The binder covers a patch of bacterial 7-carboxy-7-deazaguanine synthase where a loop and nearby helices present aromatic rings, methionines and prolines, along with acidic residues and lysines.

Target sequence: MVETFHSVQGEGFWTGSNAFFLRLGGCDVYCPWCDQKESWNAHRYPQKSLGELVEMAKDANPAMVVITGGEPLMHNLAPLTEEFKNQGLRVHLETSGAHPFTGVFDWVTFSPKTYKMPDPSIYARVNELKIVVANPEDLDWAAMQESKLSEGVIKYLQPEWNTAESKELVFNYVLRHPQWRLSLQTHKFLGVR

The starting design is a helical minibinder of 84 residues: SHENTEAEERDLINEVAKFLMRWLRGFIREAREGMANGIPLSPEEKREGEDWLRDWEKYFPYLTPANRKELKALIKEFREVLAQ

In silico complex, binder last:
Amino acid sequence: MVETFHSVQGEGFWTGSNAFFLRLGGCDVYCPWCDQKESWNAHRYPQKSLGELVEMAKDANPAMVVITGGEPLMHNLAPLTEEFKNQGLRVHLETSGAHPFTGVFDWVTFSPKTYKMPDPSIYARVNELKIVVANPEDLDWAAMQESKLSEGVIKYLQPEWNTAESKELVFNYVLRHPQWRLSLQTHKFLGVR
Amino acid sequence: SHENTEAEERDLINEVAKFLMRWLRGFIREAREGMANGIPLSPEEKREGEDWLRDWEKYFPYLTPANRKELKALIKEFREVLAQ
Repeated sequence: MVETFHSVQGEGFWTGSNAFFLRLGGCDVYCPWCDQKESWNAHRYPQKSLGELVEMAKDANPAMVVITGGEPLMHNLAPLTEEFKNQGLRVHLETSGAHPFTGVFDWVTFSPKTYKMPDPSIYARVNELKIVVANPEDLDWAAMQESKLSEGVIKYLQPEWNTAESKELVFNYVLRHPQWRLSLQTHKFLGVR
Repeated sequence: SHENTEAEERDLINEVAKFLMRWLRGFIREAREGMANGIPLSPEEKREGEDWLRDWEKYFPYLTPANRKELKALIKEFREVLAQ
């Protein structure tokens, strides 16, 4: 159960990169601001074989394959990611970290949610922490998650798209805390996926 | 090194529980306001709320007594709004 699309990475460290997105169906995180609520029900996504996915990714000739979802760690990602790597593709993960870690990746973006326990196995795997901020309490959450991560992890605060006050909140925090960077959803400004 | 010990995992669970409790208070407030304005929780939202509760029950043995007591009180309120 998977959706694919060829686009650019609009968020975080790899913003602007040519990316083949692989969105896996199924999500038990139930984010109130989720703009992909259809992904909560995995049955709404078409099924594709591993061979089909590999061919589609290779035909796109992207800088990376980005595995996202719903919550992709609800699936065993080892078969899929091992084959992408065997085929010479670079593989990125976008996850809430709420399930035991599986798979092999070149980059892991961790976006934990306050209402879903992160699995302890995520913390040794993170390259990028990205916290969506809607209110001041989300900044406290960001600081706590920062405290659990290795030195060298890239850290982003991203204003929640539907909360007007979040942009100023994030901007001011980043100005006072130089280890944090600002992330925007640049693809939404372009009107693309 | 950032290897997860049993103590570090217990600390993580208790720190996350404090944030969950803040989120639960907000959700309960919004659900009550929605009901008062004629926008009750949908059947799907109620089922998802029950799934969230079951997911958290496995962490109760690892909570401090204070966090466990407070979270149990909030979960009682949460079940009440889900039952509306």

All structures and binding effects described here are computed, and experiments would be needed to confirm them. Each mutant changes one binder residue and is compared with the baseline, the best design up to that point.

Q: What does Trp23Leu do in the binder's first helix?

A: It brings a large predicted loss, so Trp23 stays. The tryptophan rests against target Tyr115, whereas the leucine mutant cannot be placed on the target with confidence. Leucine is probably too small to replace the broad indole ring.

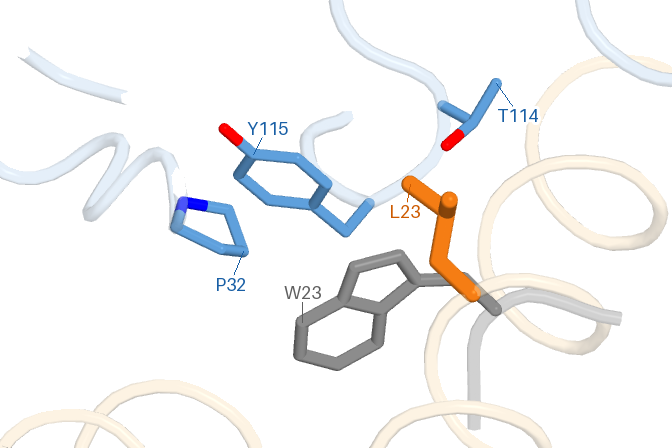
Trp23Leu is laid onto the baseline pose, with the old side chain gray, the new one orange, and target Pro32, Thr114 and Tyr115 blue. The close-ups each come from a single predicted structure, whose polar contacts are dashed; the description keeps to bonds found in a majority of the models.

Q: How does Gly26Arg fare, about one turn further along?

A: It comes out ahead in the prediction and becomes the baseline. Glycine has no lasting contact, while arginine just reaches target Asn135 and Glu137. A positive charge near the glutamate may help, as may replacing flexible glycine with a residue better suited to a helix.

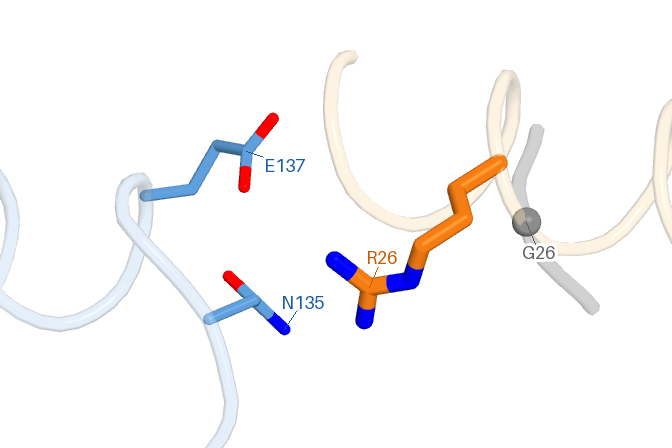
Gly26Arg is shown with target Asn135 and Glu137.

Q: What follows from Asp55Val in the second helix?

A: This mutation is predicted to be very harmful and is dropped. Asp55 forms a salt bridge with target Lys116, and with valine no reliable binding arrangement emerges. Losing the charge pair could be responsible, though valine's poor fit to helices may also count.

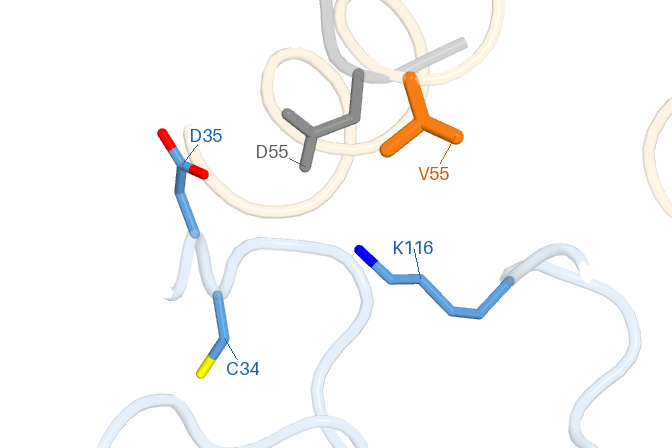
Asp55Val is overlaid on the baseline pose beside target Cys34, Asp35 and Lys116.

Q: What is the effect of Leu20Phe in the first helix?

A: The result is a predicted gain, and Phe20 joins the baseline. Leucine only grazes target Thr114 and Tyr115, while phenylalanine settles against Tyr115 and binder Trp23 gains contact with Thr114. The fuller packing appears to outweigh a lost hydrogen bond from binder Trp52 to the Tyr115 backbone.

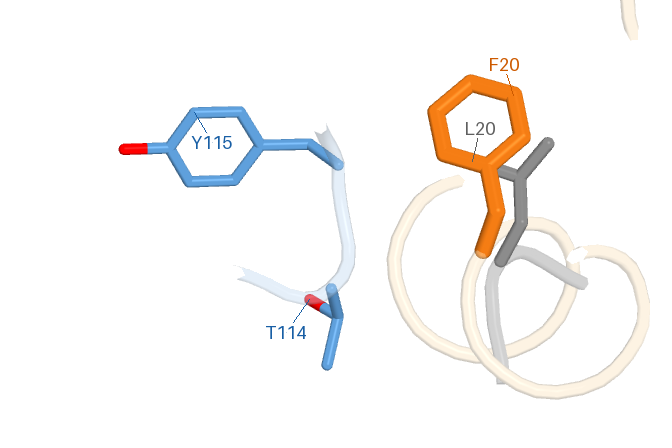
Leu20Phe appears beside target Thr114 and Tyr115.

Q: And Phe19Ile, at the neighboring position?

A: It comes out behind in the prediction, so Phe19 remains. The ring lies against target Asp140, Trp141 and Met144, and isoleucine loses Asp140. Binder Glu15 also parts from target Met144, and binder Trp56 from target Met117. New contacts from binder Trp23 and Arg26 to target Glu137 apparently do not compensate.

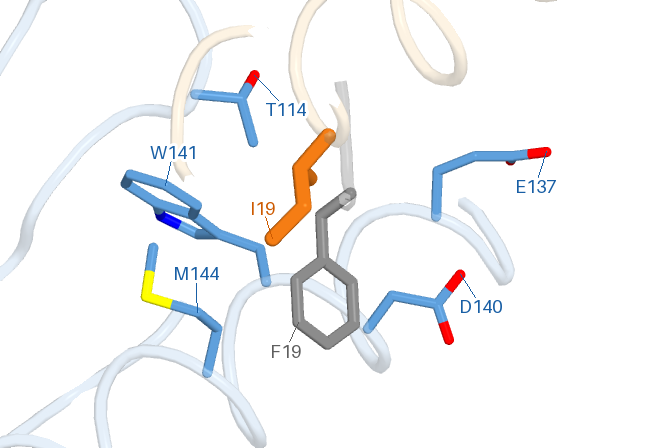
Phe19Ile is drawn among target Thr114, Glu137, Asp140, Trp141 and Met144.

Q: What happens with Leu12Gln, earlier in the same helix?

A: There is a predicted loss, and the baseline stands. Leucine nestles among target Met117, Tyr123 and Lys148. Glutamine trades these contacts for a hydrogen bond to the backbone of target Pro118, while binder Glu15 and Val16 lose some packing. That bond seems a poor exchange for a nonpolar fit.

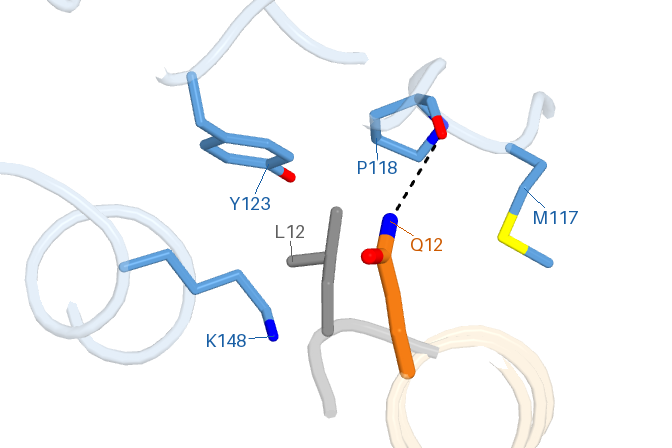
Leu12Gln is shown with target Met117, Pro118, Tyr123 and Lys148.

Q: How does the design respond to Glu15Gly in the first helix?

A: The mutation is predicted to be harmful and is not kept. Glutamate lies along target Met144 and forms a salt bridge with target Lys148, whereas glycine only skims the methionine. Besides giving up the charge pair, glycine may loosen the helix.

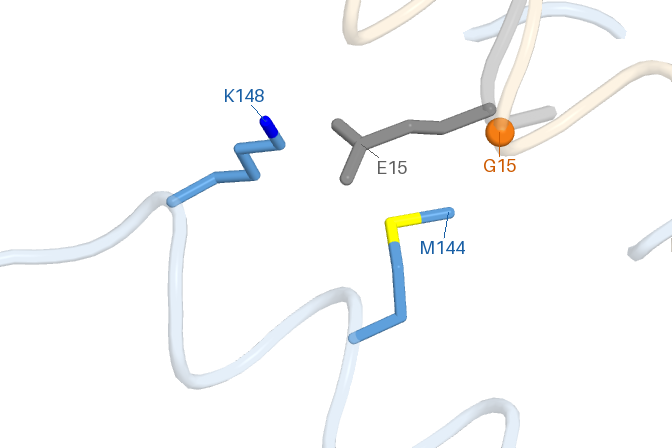
Glu15Gly appears with target Met144 and Lys148.

Q: Back at position 12, what does Leu12Lys do?

A: It falls far behind in the prediction, leaving Leu12 in place. Of leucine's contacts with target Met117, Tyr123 and Lys148, only a faint touch on Lys148 survives. Binder Glu9 and Val16 also lose target Pro120 and Pro118, respectively. A positive charge probably suits neither the nonpolar surroundings nor the nearby lysine.

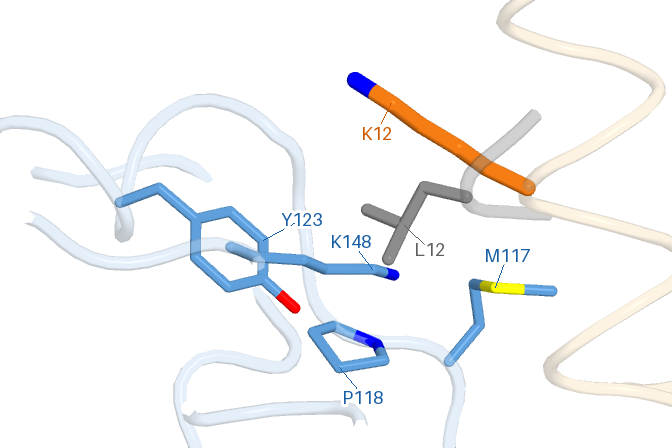
Leu12Lys is drawn among target Met117, Pro118, Tyr123 and Lys148.

Q: How does Phe19Leu compare with the baseline?

A: It gives a predicted loss and is set aside. Like isoleucine, leucine holds target Trp141 and Met144 but misses Asp140. Binder Leu12 and Trp56 lose some packing, although Arg26 gains some against target Glu137. Together, the two replacements suggest that the ring's size and shape matter beyond its being hydrophobic.

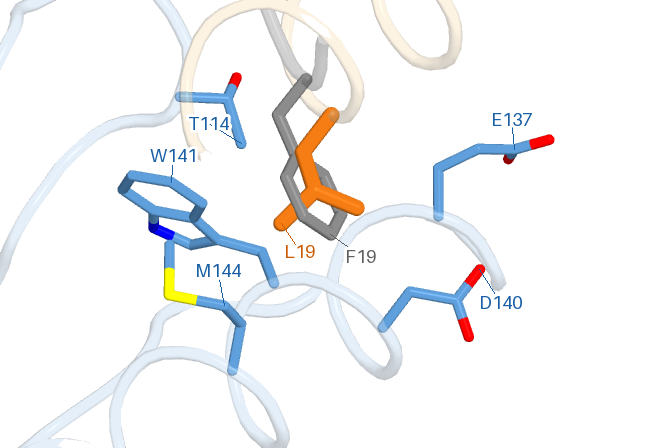
Phe19Leu is shown with target Thr114, Glu137, Asp140, Trp141 and Met144.

Q: What comes of Arg26Lys, exchanging one basic residue for another?

A: The prediction is essentially unchanged, and Arg26 stays. In the current baseline, arginine contacts target Asn135 and forms a salt bridge with target Glu137, while lysine merely brushes Asn135. That particular bridge therefore seems dispensable when the positive charge is retained.

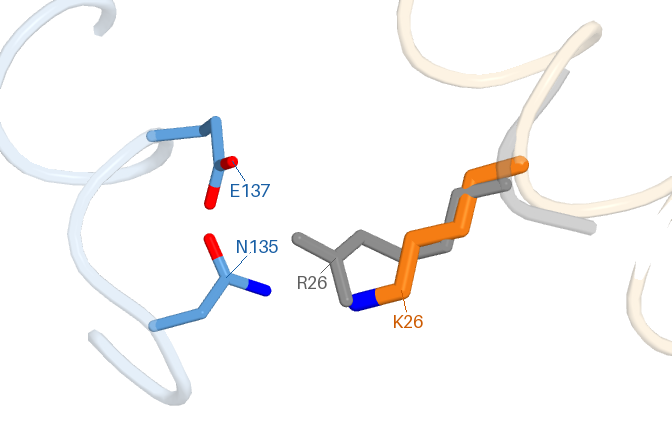
Arg26Lys appears beside target Asn135 and Glu137.

Q: What about Arg22Ala, one turn earlier?

A: It is predicted to be harmless, but offers no advantage and is not adopted. Alanine gives up arginine's salt bridge with target Asp140 and makes no consistent contact of its own. Salt bridges can contribute little when water competes for both charges, which may be the case here.

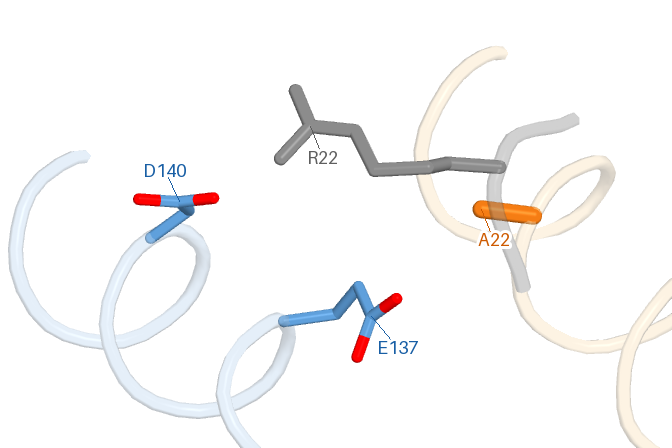
Arg22Ala is drawn with target Glu137 and Asp140.

Q: How does Phe20Tyr, which adds a hydroxyl to the ring, turn out?

A: This mutant comes out behind in the prediction, so Phe20 is retained. Either ring sits against target Tyr115, and the contacts do not explain the difference: binder Trp23 loses target Thr114, but that also happens with Arg22Ala. Partly burying the polar hydroxyl may carry a cost.

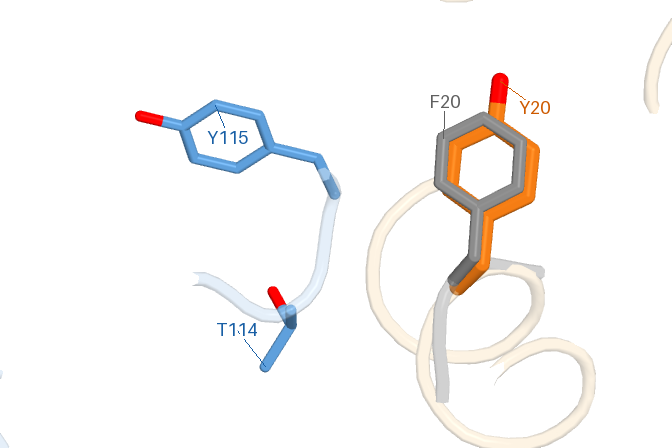
Phe20Tyr is shown beside target Thr114 and Tyr115.

Q: What does Glu9Asn change, near the start of the first helix?

A: The mutation is predicted to be neutral, and the baseline keeps Glu9. Both side chains lean on target Pro120, suggesting that this contact needs neither glutamate's charge nor its full length.

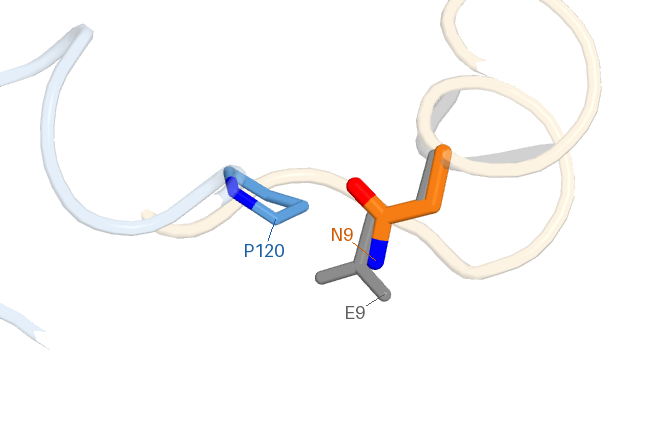
Glu9Asn appears next to target Pro120.

Q: How does Trp52Ile fare in the second helix?

A: It is predicted to be helpful and enters the baseline. Isoleucine meets target Tyr115, as tryptophan does. Contact with target Thr114 passes from binder Trp23 to Phe19, and binder Leu12 loses target Met117. These shifts do not clearly account for the gain, though a smaller residue may fit more easily beside binder Phe20.

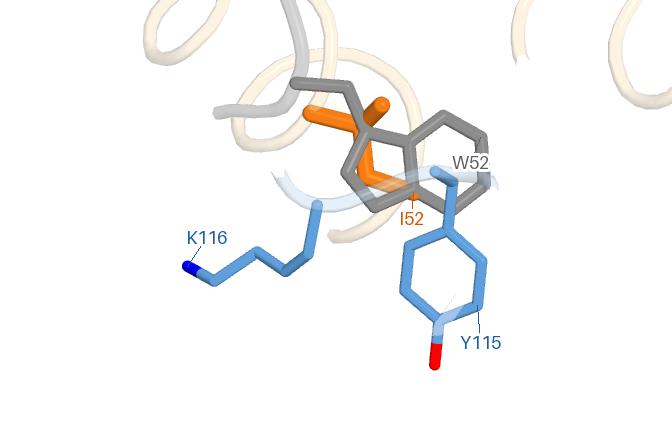
Trp52Ile is drawn with target Tyr115 and Lys116.

Q: What is the effect of Asn4Tyr in the binder's opening loop?

A: It yields a predicted gain and is carried forward. Asparagine has no persistent contact in the baseline, while tyrosine lies against target Pro120 and Tyr123, and binder Leu12 regains target Met117. Aromatic rings pair well with proline and with each other, so the tyrosine plausibly extends the nonpolar interface.

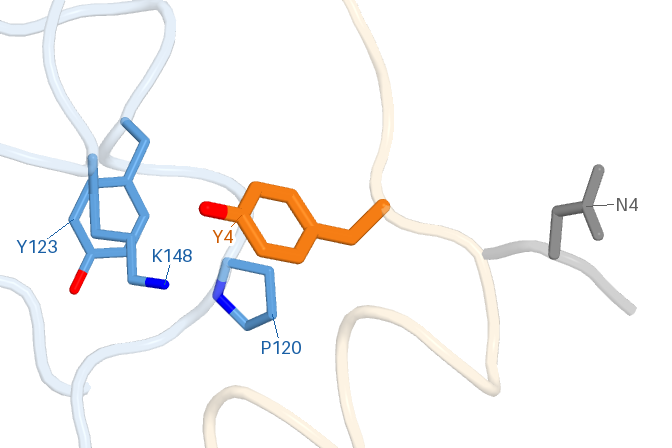
Asn4Tyr is shown with target Pro120, Tyr123 and Lys148, the old binder laid onto the new pose.

Q: What happens with Trp23Glu in the first helix?

A: The predicted loss is large, and Trp23 stays. The ring's contact with target Tyr115 disappears, and glutamate ends up near the similarly charged target Asp138. The binder shifts, and its Arg26 loses target Asn135. Repulsion may contribute, but uncharged leucine also fares badly here, pointing to the missing ring as a shared cause.

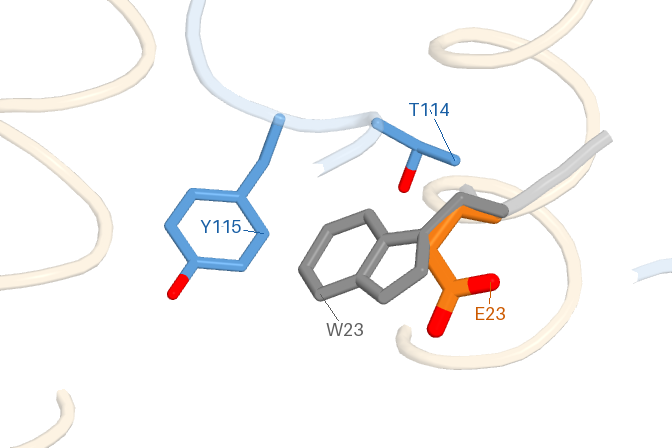
Trp23Glu appears with target Thr114 and Tyr115.

Q: And Phe20Val, one turn back?

A: It comes out far behind in the prediction, so the baseline holds. Valine still touches target Tyr115, and binder Arg26 loses target Asn135, which hardly explains so large a drop. Taken with leucine and tyrosine, the result suggests that this position prefers a large, wholly nonpolar ring.

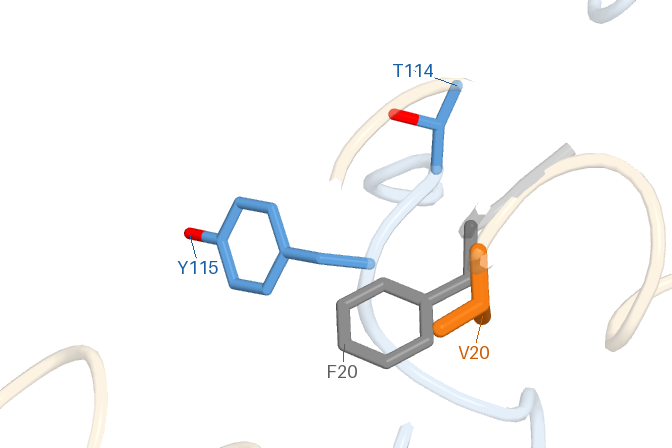
Phe20Val is drawn beside target Thr114 and Tyr115.

Q: Which design is the best overall?

A: The one combining Asn4Tyr, Leu20Phe, Gly26Arg and Trp52Ile, which has a confidently modelled interface and comes out far ahead of the start in the prediction.

Its sequence is: SHEYTEAEERDLINEVAKFFMRWLRRFIREAREGMANGIPLSPEEKREGEDILRDWEKYFPYLTPANRKELKALIKEFREVLAQ

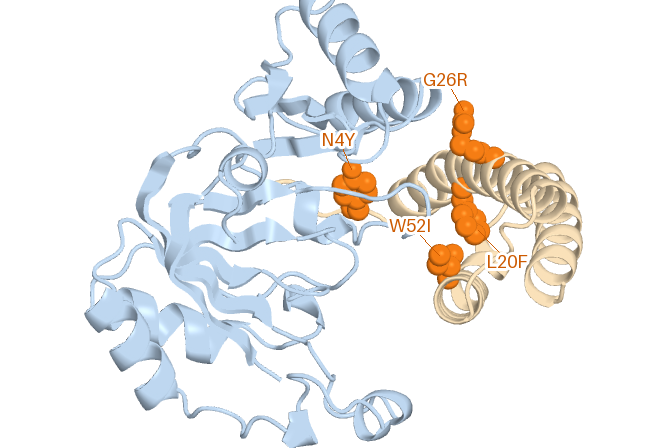
The final complex shows the target in pale blue and the binder in pale orange, with side chains that differ from the start as orange spheres.

Q: What does this target want from a binder?

A: The predictions favor a nonpolar, largely aromatic face on the binder's first helix: leucine at 12 against target Met117 and Tyr123, phenylalanine at 19 across target Asp140, Trp141 and Met144, and phenylalanine at 20 with tryptophan at 23 against target Tyr115. They also prefer isoleucine to tryptophan at binder position 52, and tyrosine to asparagine at 4, where it covers target Pro120 and Tyr123. Binder Val16 and Trp56 contact the target too, but their preferences are untested.

Among the binder's charged residues, the predictions favor Glu15 near target Lys148, arginine or lysine at 26 near target Asn135, and keeping Asp55, although its salt bridge is not evident in the final model. Positions 9 and 22 appear more tolerant. The changes to avoid are polar or charged residues at 12, smaller side chains in place of the rings at 19, 20 and 23, a hydroxyl on the ring at 20, glycine at 15 and valine at 55.